User: The target is a DUF1508 domain-containing protein, possibly just one domain of it. Its site is mostly loops, with a few strand residues, and the binder is an antibody Fv.

Target sequence: MKKYYVNKKAQANGDHEVHHENCIYLPSIDNRKYLGQFSSCKDAVREAKKDYSKANGCKTCSNECHTS

Starting Fv: VH: QVQLVQSGAEVKKPGASVKVSCKASGYSIEYHIINWVRQAPGQGLEWMGWIRPETGYANYAQKVQGRVTMTADTSTSTAYMDLRSLRSDDTAVYYCARLVRYGDSLVIDVWGQGTTVTVSS VL: DIVMTQTPLSLSVTPGQPASISCKSSQSLVDSDYGLLLYWYLQKPGQPPQLLIYKASERFSGVPDRFSGSGSGTDFTLKISRVEAEDVGIYYCMQLANQKFTFGQGTKVEIK

A model of the two together, with the target as the first chain:
């Protein structure tokens, strides 16, 4: 189980990246939204999509959930 | 202005430990990763690892894995690097350096002044 | 681990003349989210390193436009169009891959 967060700021393609707590790319405290604790990024991305339909896994820390 | 101020020079014998401190001012240390980088005399830069002070999570370079511990105390805005079982080839200047998001990239933007650690018998 | 190889390791330049430094990585530094994860640092004598270039080609704040970076996935170049006395020091390329950093060996630039 790891804590997951979604970046409040979209990338150029409109995606909002999902990161776990240990990711080097984790946004600053002010720029991330806490999603909960999950054992996989799949559940974290599902949760993030409640707020951001284009939520996407970070290539570095959540690659299995990275689609674009 | 953002500064990283490090503890003073250390002279150690082989087998001892050293703990270098890195105090941040001008920002809250919990917001950014701190890297540790060393430089042996006349040699290049060698990355040792980074710590996220907010969580205490650290990622170490393989060469120092098992001998180094990186910690942080957000209440004093200070990061620490503890290197154990010192050898003469650990003689180096040790730097702390801040990693920040800059645009859509990550950069190491601010470095401490360096701490000279000398290991001699 | 990714190996970063710089050439030359030492460079002696007449003031006002150009300088060029090569950095090659053993693996591609392209990141689909974050661009080219290649950096150039200058370490002036007696000072900590300072950032010159990020994303292979972007000048960091306050860096003079005589410094330029270029390159592709594994081959990168730093150019100084006209070397000045204040440019003396050791230049390092650096990469970020798999959440770890690696420096090149350094290139010492001095004025002849």

How do the two meet?

Reply: All structures and binding outcomes here come from computation, not measurement. HC and LC mark the antibody's heavy and light chains, numbered sequentially along each.

Target I24 sits among HC I33, W50, L99 and L106 and LC L96, Q99 and F101. Its neighbour, target Y25, rests against LC Y34 and HC L106, while HC R101 hydrogen-bonds to its backbone. HC E54 forms a salt bridge with target R32. This Fv is the first working design, and a mutation is carried forward only when the prediction improves.

User: What does LC Y34D do in CDR-L1?

Reply: Predicted affinity is about the same, so the working design stays. Aspartate still contacts target Y25, although HC E54 loses touch with target I29. An aromatic ring is apparently not essential here.

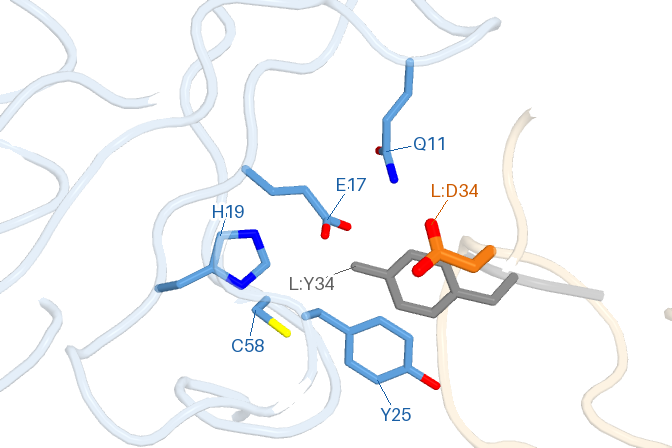
LC Y34D near target Q11, E17, H19 and Y25, with the old side chain gray, the new one orange and target residues blue. Each close-up shows one of several predicted models, with close polar atoms joined by dashes; only those that persist from model to model count as bonds in the text.

User: And LC Y34F?

Reply: This design is predicted to bind worse. The ring still lies against target Y25, and LC D33 gains contact with target E17. Since the mutation removes only the hydroxyl, a polar tip may be useful here.

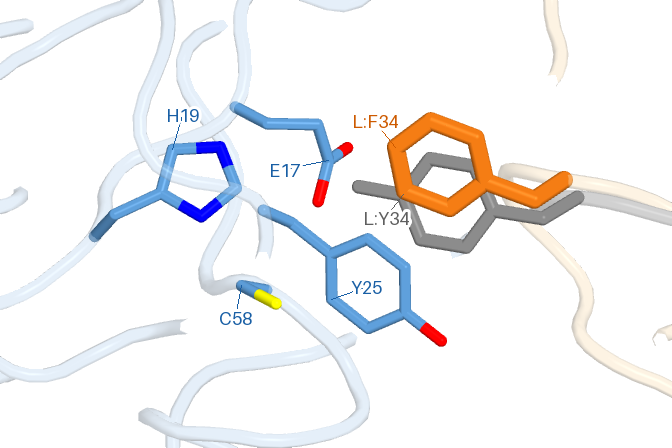
LC Y34F beside target E17, H19, Y25 and C58.

User: What about LC Y34V?

Reply: Predicted affinity falls. Valine keeps the contact with target Y25, and LC S32 gains hydrogen bonds to target Q11 and E17. However, HC L106 leaves target I24 and HC E54 leaves target I29, losses that may outweigh the gains.

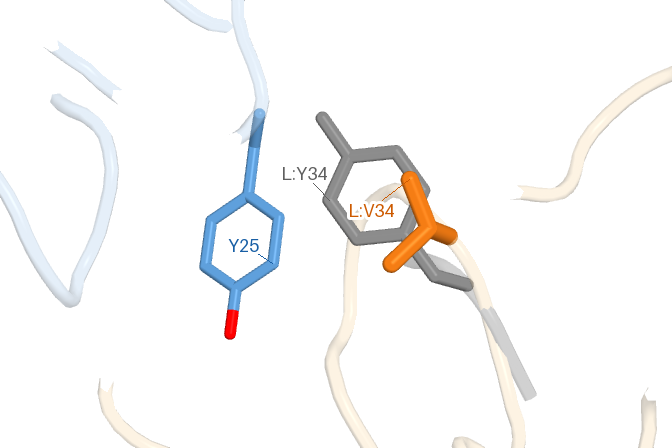
LC Y34V beside target Y25, with the old binder laid onto the new pose.

User: How do HC I29L and HC Y57F fare together?

Reply: They are expected to enhance affinity, and both enter the working design. HC 29, in CDR-H1, has no steady target contact before or after. HC 57, in CDR-H2, sheds its hydroxyl and still leans on target N22. The contacts do not explain the gain, and neither mutation can be credited alone.

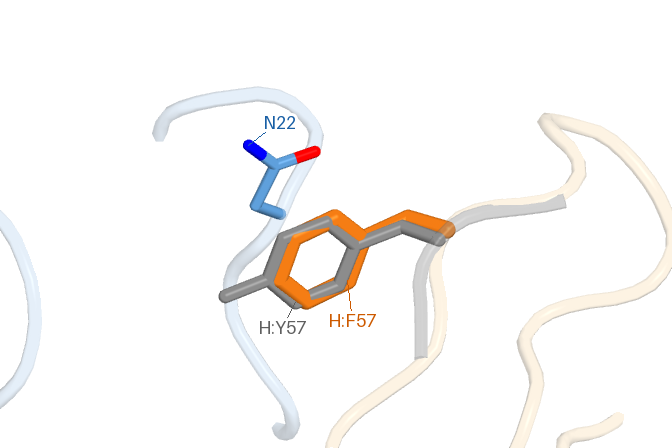
HC Y57F beside target N22.

User: What happens with LC Y34W?

Reply: This is expected to be a much weaker binder. Tryptophan still meets target Y25, but hydrogen bonds disappear between HC R101 and the target Y25 backbone, and between HC Y31 and target D30. The larger ring may shift the fit across the interface.

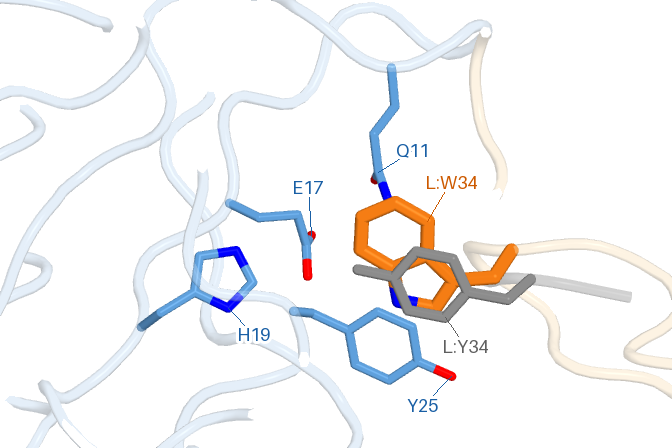
LC Y34W among target Q11, E17, H19 and Y25.

User: And LC D31E with LC D33S, both in CDR-L1?

Reply: The pair is expected to reduce affinity. LC S33 hydrogen-bonds to target E17, where aspartate had put like charges close together. LC 31 goes from grazing target Y25 and T60 to grazing target K59. LC Y34 now bonds to the target Y25 backbone, but HC R101 no longer does, and HC L106 loses target I24. Those losses may cost more than the charge relief returns.

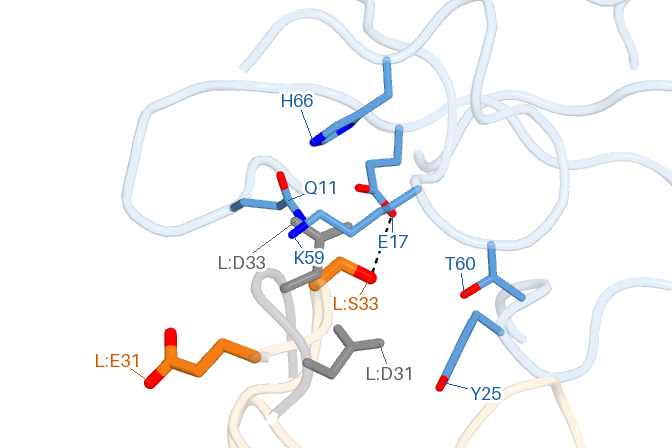
LC D31E and D33S with target Q11, E17, Y25, K59 and T60.

User: What does HC R101V do in CDR-H3?

Reply: Predicted affinity falls sharply. Valine's side chain cannot replace arginine's hydrogen bond to the target Y25 backbone, and it makes no lasting target contact. HC L106 also loses target I24, and HC Y31 its bond to target D30. This position seems to need reach and a hydrogen-bond donor.

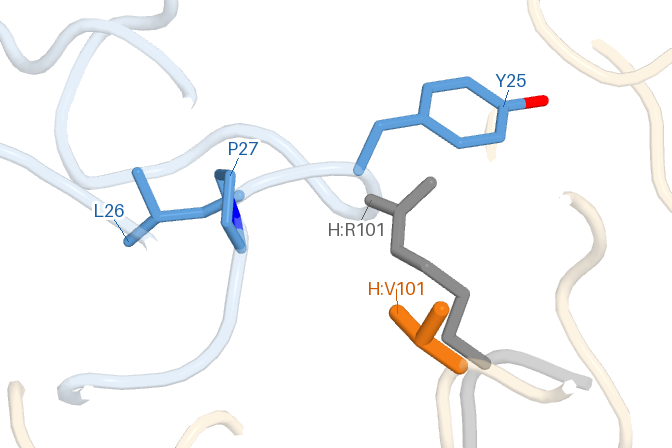
HC R101V near target Y25, L26 and P27.

User: How about HC F57V with LC Y34T?

Reply: The design is predicted to bind worse. HC V57 retains contact with target N22, but LC T34 only brushes target Y25, and HC Y31 loses target I29. Smaller side chains may loosen the fit, though the two effects cannot be separated.

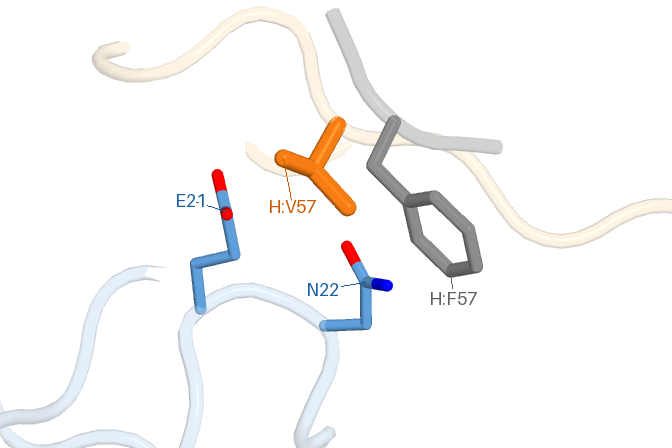
HC F57V beside target E21 and N22.

User: What comes of HC T55N in CDR-H2?

Reply: Predicted affinity rises, and the mutation joins the working design. Threonine had no stable target contact, whereas asparagine hydrogen-bonds to the backbone of target E21. Its amide reaches farther than threonine's hydroxyl, which probably lets it bridge the gap.

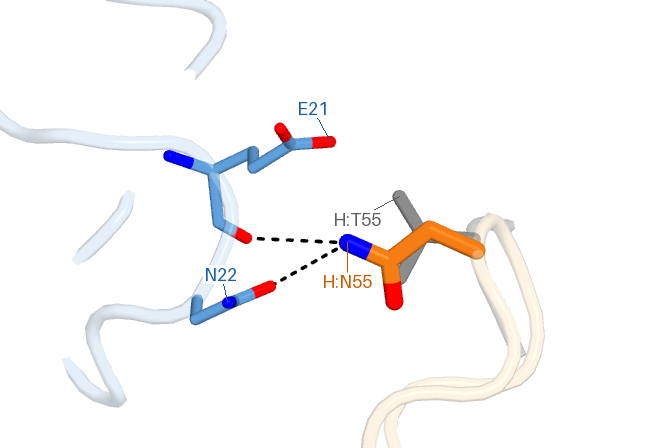
HC T55N near target E21 and N22.

User: And HC Y31R in CDR-H1?

Reply: Expected affinity holds level, so tyrosine stays. Arginine trades the ring's contact with target I29 for a salt bridge to target D30, while LC D33 loses a hydrogen bond to target Q11. Gain and loss may roughly cancel.

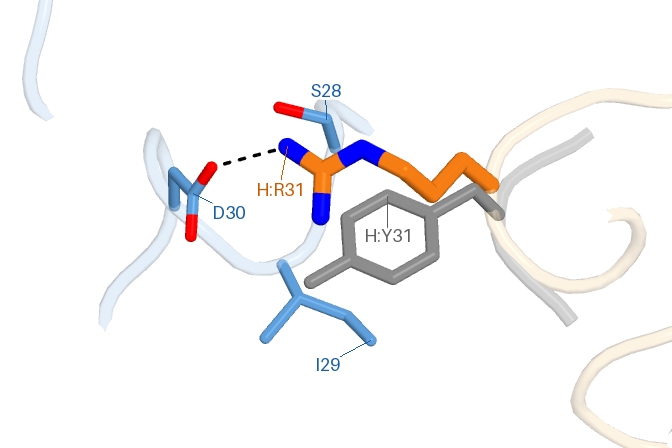
HC Y31R beside target S28, I29 and D30.

User: What does HC F57M do?

Reply: It is expected to reduce affinity. Methionine touches target E21 as well as N22, and HC R52 gains a hydrogen bond to the target I24 backbone. Yet HC Y31 parts from target I29 and LC L96 from target Y25, and these nonpolar contacts may matter more.

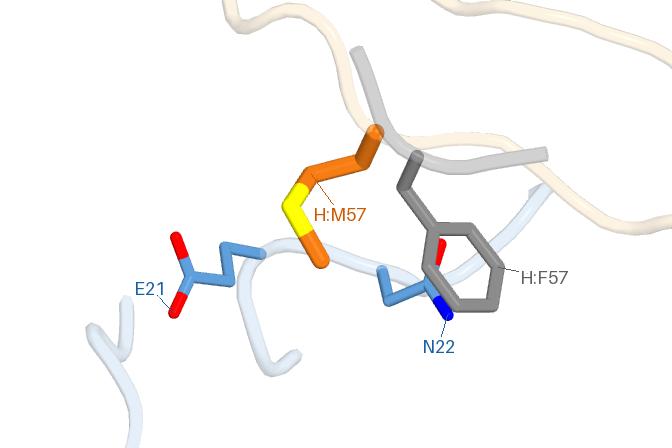
HC F57M next to target E21 and N22.

User: How do HC Y31I and HC L106I fare?

Reply: Together they are predicted to bind worse. HC I106, in CDR-H3, keeps leucine's contacts with target I24 and Y25. HC I31 loses tyrosine's contact with target I29, and HC E54 leaves that residue too. Uncovering target I29 is a plausible cause, but neither mutation is isolated.

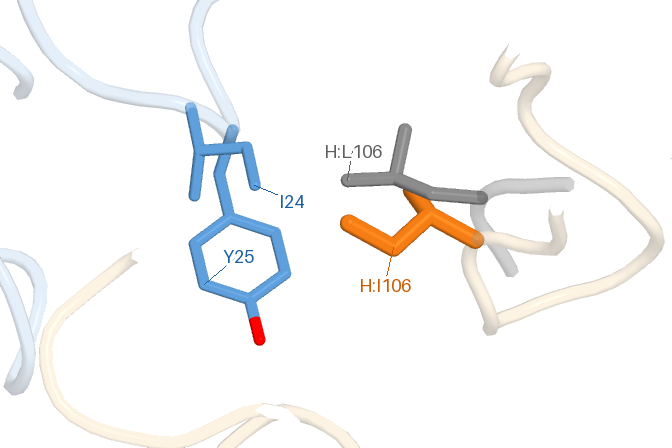
HC L106I beside target I24 and Y25.

User: What about HC R101W?

Reply: This is expected to be a stronger binder and becomes the working design. Arginine bonded to the target Y25 backbone; tryptophan lies against that residue and bonds to the backbone of target L26. The indole likely suits this loop by combining a broad nonpolar face with a hydrogen-bond donor.

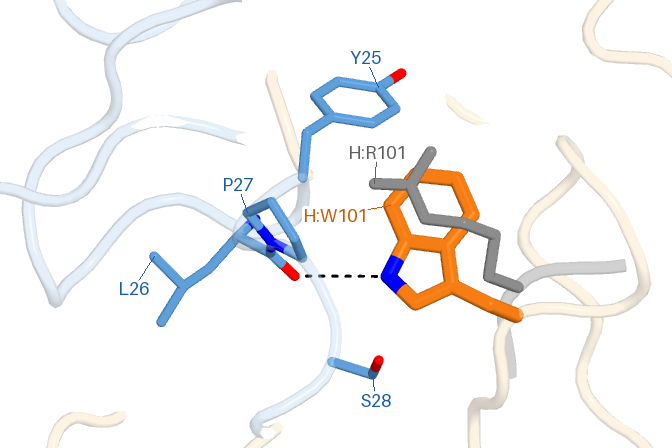
HC R101W with target Y25, L26, P27 and S28.

User: And LC L96W in CDR-L3?

Reply: Predicted affinity drops. Tryptophan touches target I24 and Y25 as leucine did, and HC R52 gains a bond to the target I24 backbone. The contacts offer no clear explanation, although the ring may be too bulky here.

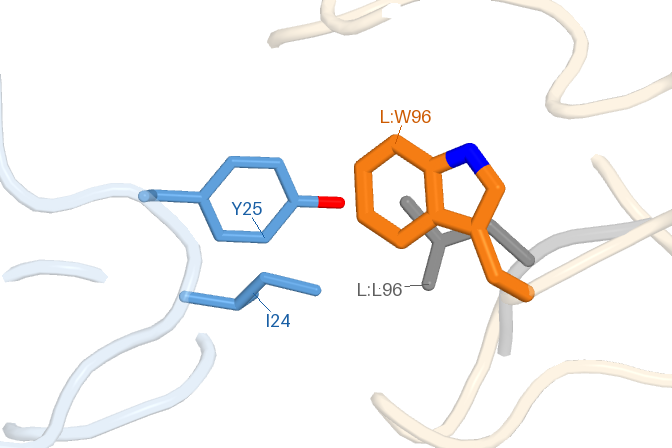
LC L96W beside target I24 and Y25.

User: What does LC K100L do in the same loop?

Reply: The design is predicted to bind about as well, so lysine remains. Neither side chain steadily engages the target, which fits that result. HC W101 gains contact with target P27 without evident benefit.

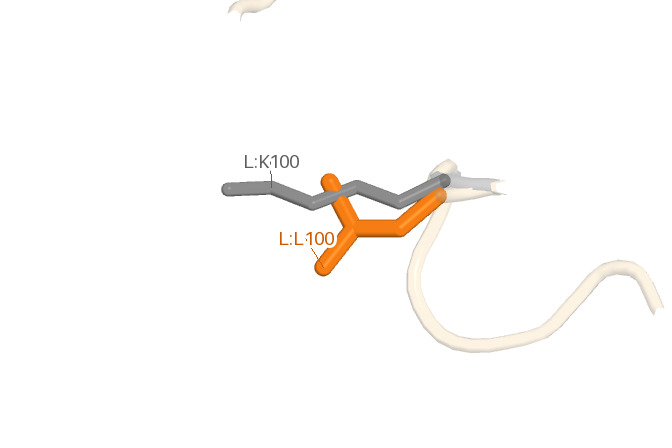
LC K100L, with no target residue close enough to be drawn.

User: How about HC F57S?

Reply: Predicted affinity is essentially unchanged, and phenylalanine is kept. Serine still touches target N22 and adds a hydrogen bond to it, while HC R52 bonds to the target I24 backbone. Polar contacts may compensate for the missing ring.

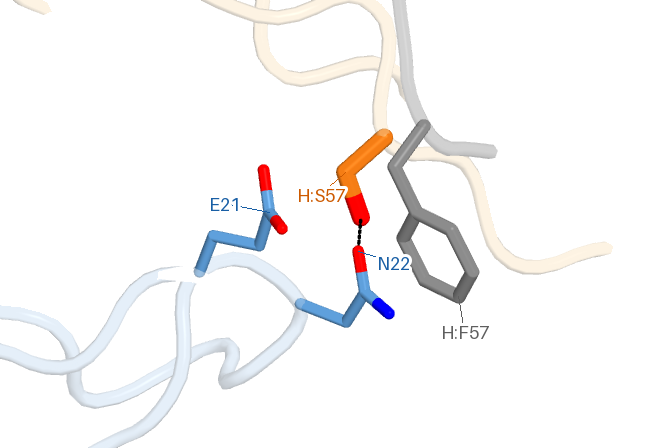
HC F57S near target E21 and N22.

User: What happens with HC E30I and LC L37P?

Reply: They are expected to leave affinity much as it was, and neither is adopted. In CDR-H1, HC I30 settles against target I29, which glutamate only skimmed. In CDR-L1, LC P37 gives up leucine's faint contact with target Y25. New hydrogen bonds from HC R52 to the target I24 backbone and from LC Y34 to target E17 bring no clear net gain.

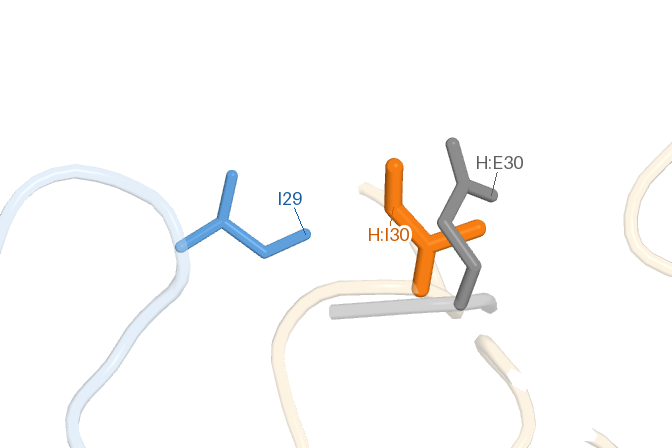
HC E30I beside target I29.

User: And HC Y31L with HC W101K?

Reply: This design is predicted to bind far worse. HC L31 loses target I29. HC K101 loses both the contact with target Y25 and the bond to the target L26 backbone, and it places a positive charge near target K9. Lost contacts and repulsion probably contribute, though each mutation's share is unknown.

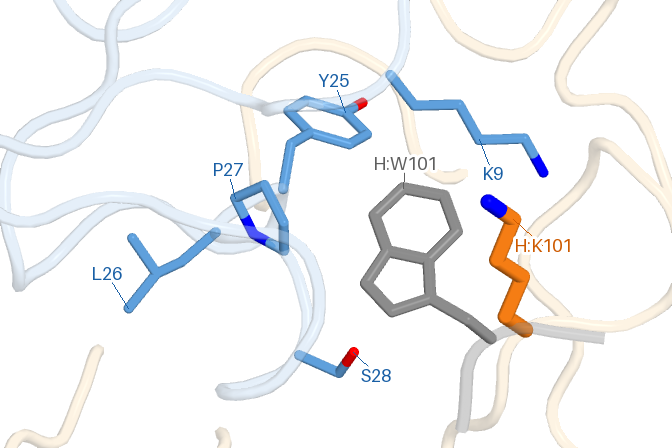
HC W101K near target K9, Y25, L26, P27 and S28.

User: Which design is best overall, and what does this target want?

Reply: The best carries HC I29L, T55N, Y57F and R101W. It is predicted to bind far better than the start, with a confidently modelled interface.

Final Fv: VH: QVQLVQSGAEVKKPGASVKVSCKASGYSLEYHIINWVRQAPGQGLEWMGWIRPENGFANYAQKVQGRVTMTADTSTSTAYMDLRSLRSDDTAVYYCARLVWYGDSLVIDVWGQGTTVTVSS VL: DIVMTQTPLSLSVTPGQPASISCKSSQSLVDSDYGLLLYWYLQKPGQPPQLLIYKASERFSGVPDRFSGSGSGTDFTLKISRVEAEDVGIYYCMQLANQKFTFGQGTKVEIK

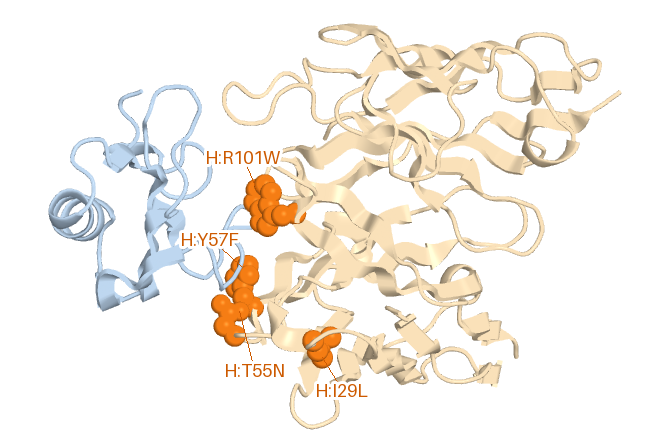
The final complex, with the target pale blue, the binder pale orange and side chains that differ from the start as orange spheres.

The predictions favor a largely hydrophobic cradle for target I24, formed by HC I33, W50, L99 and L106 with LC L96, Q99 and F101. Around it, they favor side chains that hydrogen-bond to the target's backbone: tryptophan at HC 101, which also covers target Y25, and asparagine at HC 55. HC R52 and LC Q99 bond to the backbone too, and HC E54 pairs with target R32, although no mutation tests these three.

Other positions allow particular alternatives: tyrosine or arginine at HC 31, phenylalanine or serine at HC 57, and tyrosine or aspartate at LC 34. The predictions disfavor valine and probably lysine at HC 101, methionine at HC 57, tryptophan at LC 96, and phenylalanine, valine or especially tryptophan at LC 34.